User: How does a small protein grip a surface where greasy side chains lie among charged ones? The target is a bacterial bleomycin resistance protein, and the starting design is an 84-residue minibinder.

Target: MSDTISHGIRFGRIAPTLSTRDLDRALAFYVGALGFRVAFRNGDPVGFVILRKDDAELHLTLQPRHRASPANVAHLMVDDVDALHALCKAHGLRIVRGVQDKEYGLRAFVFEDPDGNRIDVGQRLDL

Starting binder: GSGSSGSPEAEQDFETEIYSAYYTFYTTKSFKKLQSTAEKILRKFPDDDSELAQAFRKLSSLLKAGKEKEAERQIDEVSRLLLQ

In silico complex, binder last:
């Protein structure tokens, strides 16, 4: 069977890999403020981790020379954008774009993590 | 609520509390807030005798004594143990 197209291949999850200049501080944020847990560690000293919370997964890689991108580097779907936005404000996170209902059917905002990675957060507007 | 200490969820709860305290410390730079938070955390997990818990108790003691440079080094040691 010659298969040059991925018809019968089921795709699973795809998770963003975010760079951090300081893994300990990134973990304090993602675990301590956002409630992720460390599901996997690699390296000696550790330079890569997999974080999970509910259905979300992201990866952190230590990059001491990381420079923040002006682009969003991840998209996170949540069930309550307003609650997460309030939590971000309470923790003093930088809000790059405030909460808005977008024409593509999401209520959305953008925040920066401690390394300046921009995370686009969305909640489906059920019509 | 109370759960059995020593379950994987209980150990992750302790680690999560430490990371939360560290986040507050990194954002406020307040050793006094870290001290008070560390005491609260230790009261939640009084029977934990792990290497991590012993290191965190040492951090709390250093903070109480006002030994900020030593506390900074102990913060790093607790961070190392969190990733073991």
């Amino acid at each position: 069977m010659s298969d040059t197209i991925s018809h019968g291949i089921r795709f699973g999850r795809i998770a963003p890999t975010l760079s951090t200049r300081d893994l300990d501080r990134a973990l304090a944020f993602y675990v301590g403020a956002l409630g992720f847990r460390v599901a996997f560690r690699n390296g000696d000293p550790v330079g890569f981790v997999i974080l999970r919370k509910d259905d979300a997964e992201l990866h952190l890689t230590l990059q001491p020379r990381h420079r923040a991108s002006p682009a969003n580097v991840a998209h996170l779907m949540v069930d309550d954008v307003d609650a997460l936005h309030a939590l971000c404000k309470a923790h003093g996170l930088r809000i790059v774009r405030g909460v808005q209902d977008k024409e593509y059917g999401l209520r959305a905002f953008v925040f920066e993590d401690p390394d300046g990675n921009r995370i686009d957060v969305g909640q489906r507007l059920d019509l | 609520g109370s759960g059995s200490s020593g379950s994987p969820e209980a150990e992750q709860d302790f680690e999560t509390e430490i990371y939360s305290a560290y986040y507050t410390f990194y954002t406020t730079k307040s050793f006094k807030k870290l001290q008070s938070t560390a005491e609260k955390i230790l009261r939640k997990f009084p029977d934990d005798d792990s290497e991590l818990a012993q290191a965190f108790r040492k951090l709390s003691s250093l903070l109480k004594a006002g030994k900020e440079k030593e506390a900074e080094r102990q913060i790093d040691e607790v961070s190392r143990l969190l990733l073991q």

Model: It has to cover nonpolar groups without stranding charges away from water. Every structure and binding outcome here is a computed prediction, not a measurement.

User: In the binder's first helix, Y19 rests on target L27, A28 and V31, and Y23 on target A28, F29, A33 and H91. Does Y19F+Y23F reduce the hold?

Model: Yes, the predicted hold is reduced. Both rings keep their partners, though binder S79 leaves target D24. Either missing hydroxyl could be responsible.

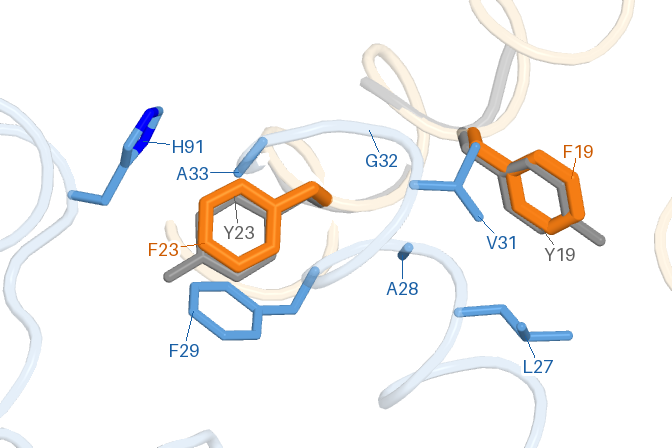
Y19F+Y23F near target L27, A28, V31 and H91, with old side chains gray, new ones orange and target residues blue. Only one of the repeated predictions is pictured each time, with dashes for its possible hydrogen bonds; some don't hold up in repeat predictions, and the text doesn't count them.

User: L83, in the fourth helix, touches target L27 and V46, and its backbone hydrogen-bonds to target R41. How does binding shift with L83D?

Model: Predicted binding shifts sharply downward, and no reliable pose emerges. Aspartate probably pays heavily for shedding water beside nonpolar side chains.

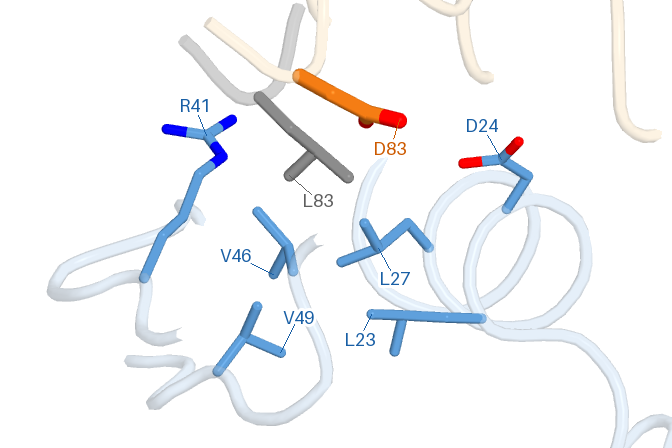
L83D with target D24, L27, R41 and V46.

User: First-helix T16 grazes target V31 and G32, while L83 lies against L27 and V46. If we swap in T16M+L83P, does the binder hold differently?

Model: Yes, it is predicted to lose much of its hold, and its placement becomes uncertain. Proline could disturb the helix, but neither swap is isolated.

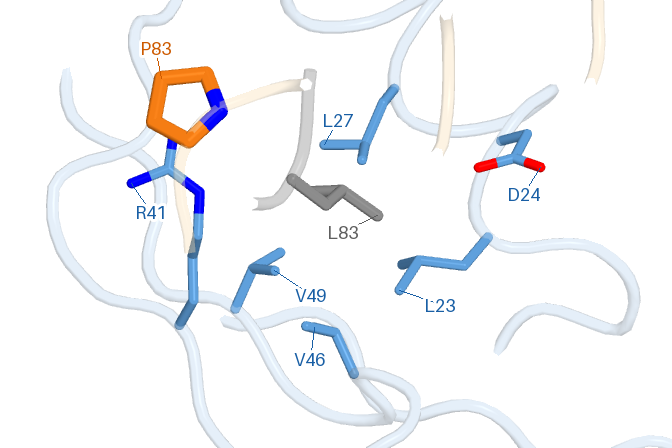
L83P laid onto the earlier pose, near target L27, R41 and V46.

User: Consider Y19E, replacing the ring on target L27, A28 and V31. Does it raise, lower or preserve binding?

Model: It lowers predicted binding greatly, leaving no dependable pose. A carboxylate is likely a poor cover for that greasy patch.

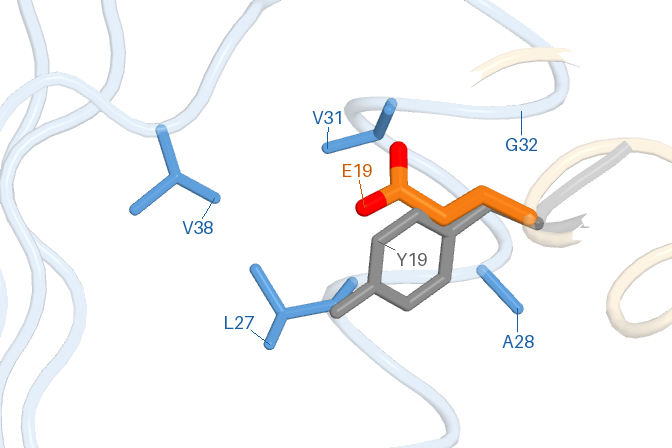
Y19E laid onto the earlier pose, near target L27, A28 and V31.

User: Is Y19F alone, on that same patch, an upgrade?

Model: No, a large predicted downgrade, with no settled pose. The hydroxyl may matter, but the contacts explain neither that nor why Y19F+Y23F suffers less.

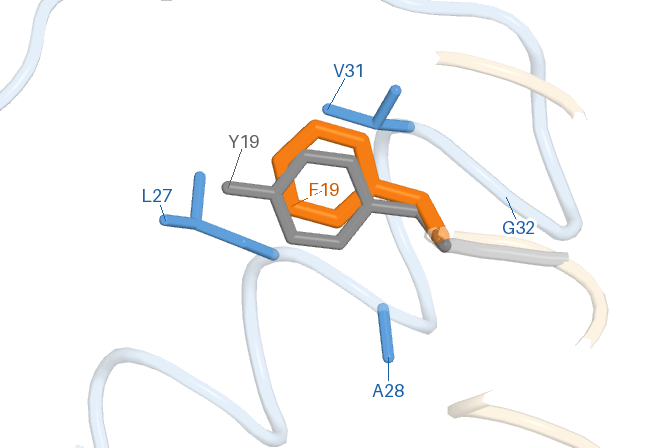
Y19F with target L27, A28, V31 and G32.

User: Fourth-helix D76 has no lasting contact with the target. Does D76K reduce the hold?

Model: No, the predicted hold becomes firmer, making this the running best. K76 also stays clear of the target. Binder Q84 gains a backbone hydrogen bond to target R41, while binder S20 loses its bond to the backbone of target G32. The charge reversal presumably acts indirectly.

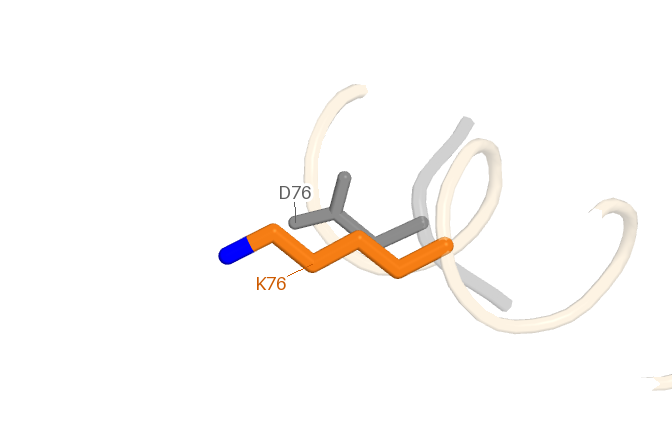
D76K, with no target residue close enough to draw.

User: Fourth-helix S79 now just brushes target D24. How does binding shift with S79T?

Model: It shifts downward in the prediction, although threonine sits more fully against D24. Its branched side chain may suit the helix less well.

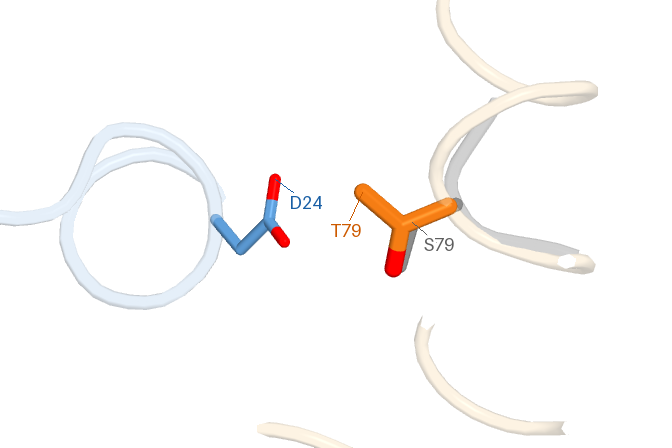
S79T with target D24.

User: First-helix Y26 lies against target R25 and A28. If we swap in Y26D, does the hold change?

Model: Yes, the modelled hold is much weaker. Aspartate still touches R25 but loses A28, and binder Q84's bond to target R41 disappears. An opposite charge apparently cannot replace the ring's broad surface.

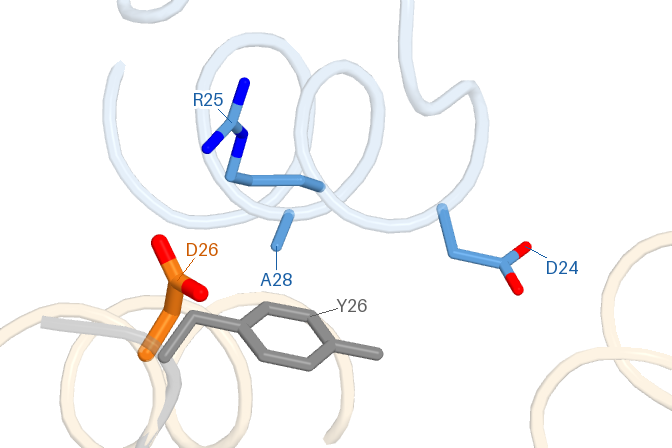
Y26D with target D24, R25 and A28.

User: Consider Q84W, at the binder's tip, where the backbone bonds to target R41. Does it raise, lower or preserve binding?

Model: It lowers computed binding substantially. Tryptophan only skims R41 and the bond is gone, perhaps because its bulk displaces the chain end.

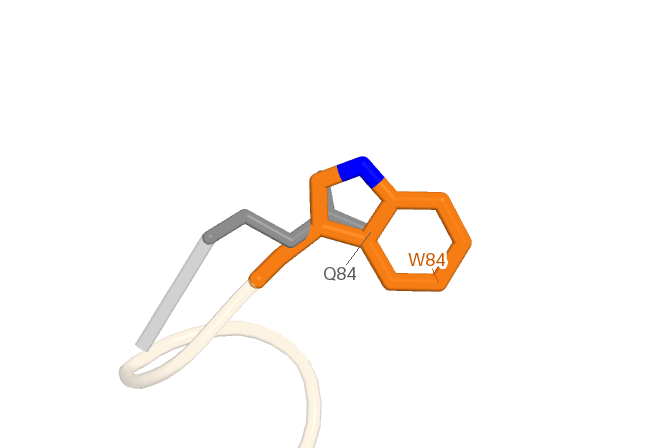
Q84W, with no target residue close enough to draw.

User: Y19 covers target L27, A28 and V31, and fourth-helix L82 grazes target R41. Is Y19R+L82F an upgrade?

Model: No, a steep predicted downgrade, without a trustworthy pose. Charge on the greasy patch is a plausible cause, though L82F may contribute.

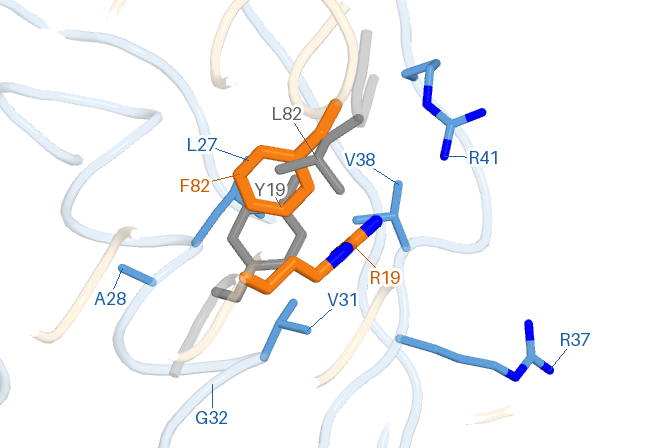
Y19R+L82F laid onto the earlier pose, near target L27, V31 and R41.

User: With Y19 on that patch and S79 brushing target D24, does Y19I+S79K reduce the hold?

Model: Yes, the predicted hold is greatly reduced, and the binder finds no definite position. Isoleucine may be a poor substitute for tyrosine's shape, but lysine could share the blame.

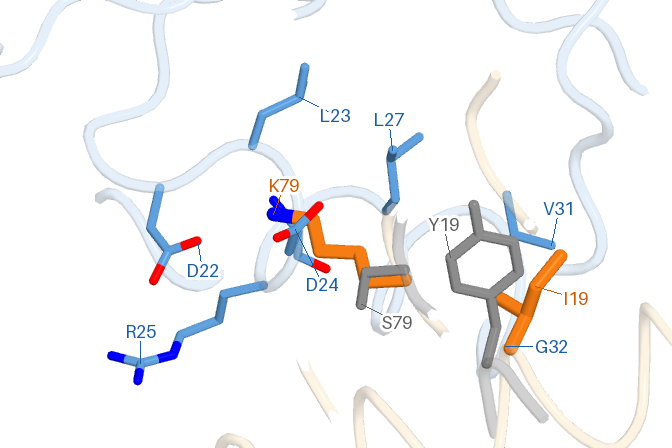
Y19I+S79K laid onto the earlier pose, near target D24, L27 and V31.

User: Y23 meets target A28, F29, A33 and H91, while fourth-helix L81 has no steady target partner. How does binding shift with Y23F+L81I?

Model: Predicted binding shifts upward, and both swaps join D76K in the running best. F23 keeps the same neighbors, and I81 remains away from the target. Phenylalanine may suit this mostly nonpolar hollow, or isoleucine may adjust the binder's own packing; the two cannot be separated.

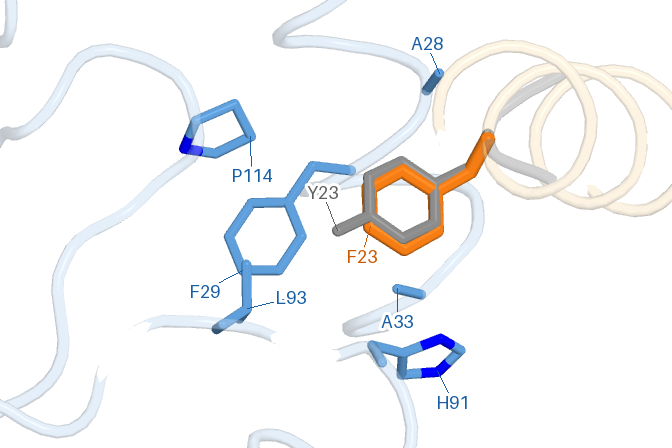
Y23F with target A28, F29, A33 and H91.

User: L83 still rests on target L27 and V46. If we swap L83D into this running best, does the hold change?

Model: Yes, the predicted hold drops severely. Aspartate touches V46 but loses L27, and binder Q84's bond to target R41 goes. It also sits near target D24, suggesting repulsion between like charges.

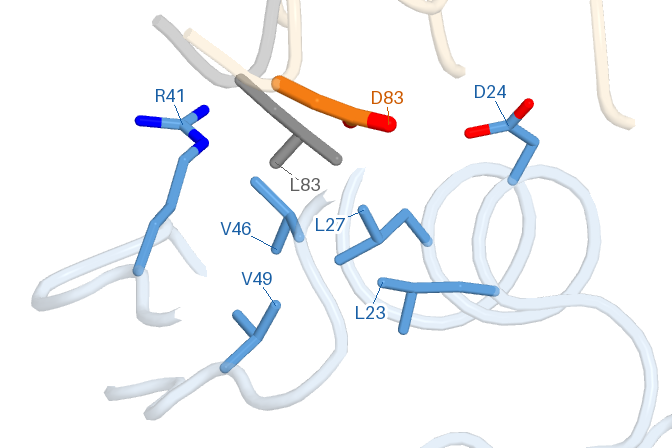
L83D with target D24, L27, R41 and V46.

User: Consider L83V at that same spot. Does it raise, lower or preserve binding?

Model: It lowers expected binding a great deal. Valine keeps target V46 and makes a backbone bond to R41, but misses L27. Being nonpolar seems insufficient without leucine's reach.

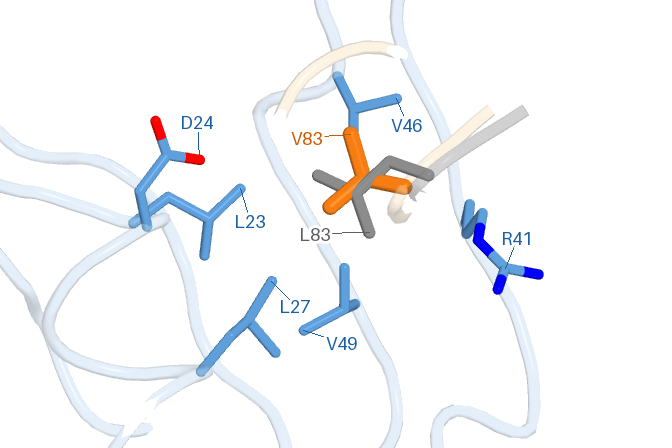
L83V with target L27, R41 and V46.

User: First-helix Q12 leans on target R37. Is Q12E an upgrade?

Model: No, more of a predicted sidegrade, so Q12 stays. Glutamate keeps the contact and adds a salt bridge and a backbone hydrogen bond with R37. The cost of shedding water may cancel those gains.

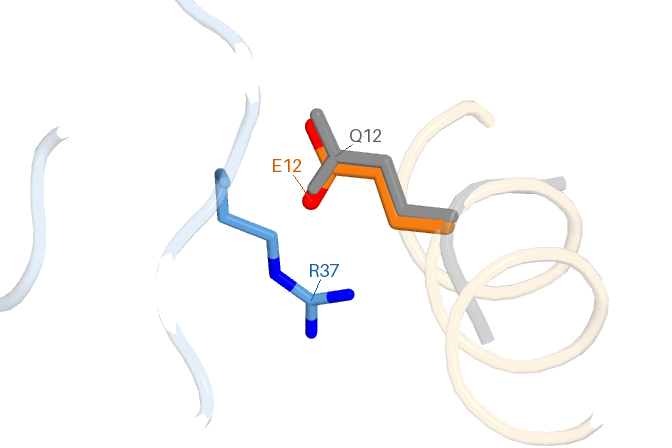
Q12E with target R37.

User: First-helix Y22 only grazes target A28. Does Y22F reduce the hold?

Model: No, the modelled hold becomes firmer, and the swap enters the running best. F22 still only grazes A28, but binder F23 now reaches target P114. Removing the hydroxyl may let the helix settle differently.

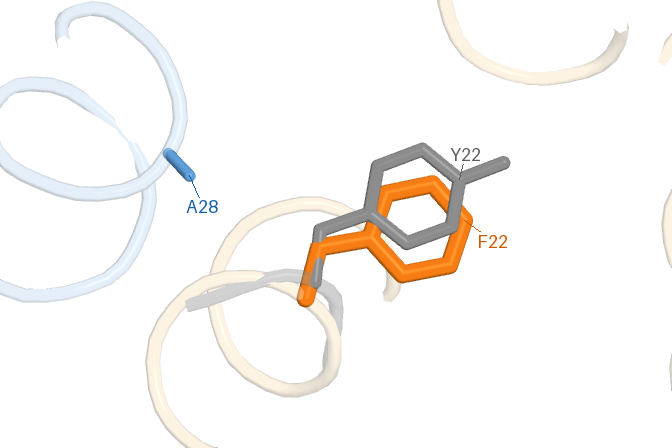
Y22F with target A28.

User: Q84 bonds through its backbone to target R41. How does binding shift with Q84M?

Model: It is predicted to shift downward. The bond survives, but binder F23 loses target P114. Along with Q84W, this hints that the exposed tip prefers a polar side chain.

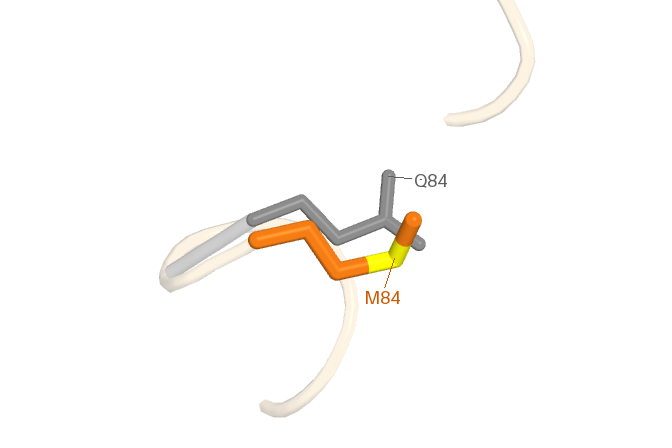
Q84M, with no target residue close enough to draw.

User: S79 now sits against target D24. If we swap in S79T here, does the hold change?

Model: Yes, the binder loses hold in the prediction. Threonine touches D24 too, so the contacts offer no explanation, though branching may again be the cost.

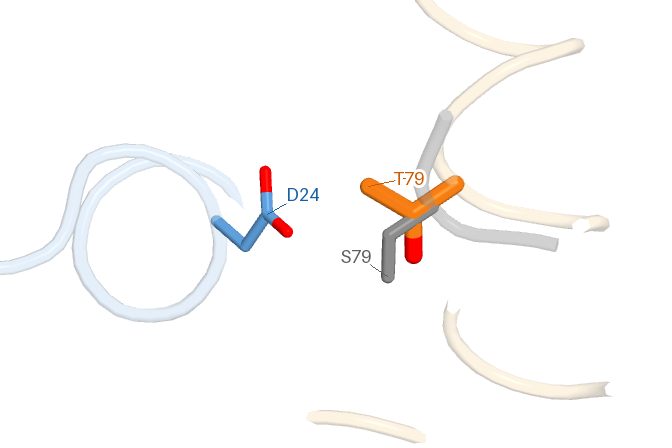
S79T with target D24.

User: Consider F23V, replacing the ring on target A28, F29, A33, H91 and P114. Does it raise, lower or preserve binding?

Model: It lowers predicted binding markedly. Valine keeps A28, A33 and H91 but loses F29 and P114, probably leaving the hollow underfilled.

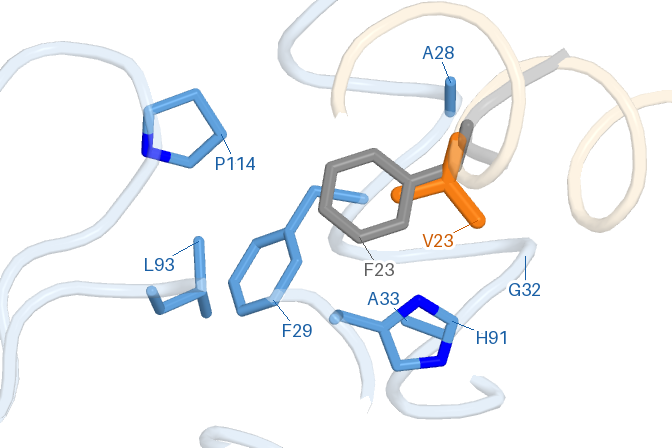
F23V with target A28, F29, A33, H91 and P114.

User: Which design is best overall?

Model: The one carrying Y22F+Y23F+D76K+L81I. It has a confidently modelled interface and is predicted to bind far better than the start.

Final binder: GSGSSGSPEAEQDFETEIYSAFFTFYTTKSFKKLQSTAEKILRKFPDDDSELAQAFRKLSSLLKAGKEKEAERQIKEVSRILLQ

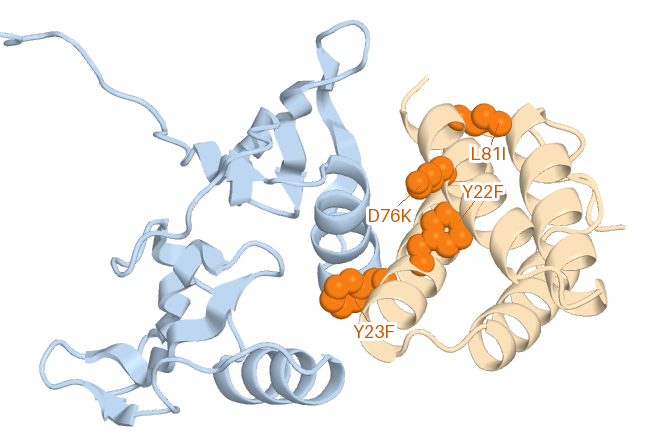
The whole final complex, with the target pale blue, the binder pale orange and side chains that differ from the start as orange spheres.

User: What does this target want from a binder?

Model: The predictions favor a row of rings on the first helix: Y19 over target L27, A28 and V31, F23 in the hollow by target F29, H91 and P114, and Y26 against target R25 and A28. On the fourth helix, they favor L83, long enough to span target L27 and V46.

Around this core, binder S20 again bonds to the backbone of target G32, and binder Q84 to target R41. The predictions prefer serine to threonine at binder position 79 and glutamine to tryptophan or methionine at 84. They also favor F22 and K76, which make little or no direct contact.

They argue against putting charges at binder positions 19, 26 and 83, shrinking 23 or 83, or removing Y19's hydroxyl. A salt bridge to target R37 brings no clear predicted gain.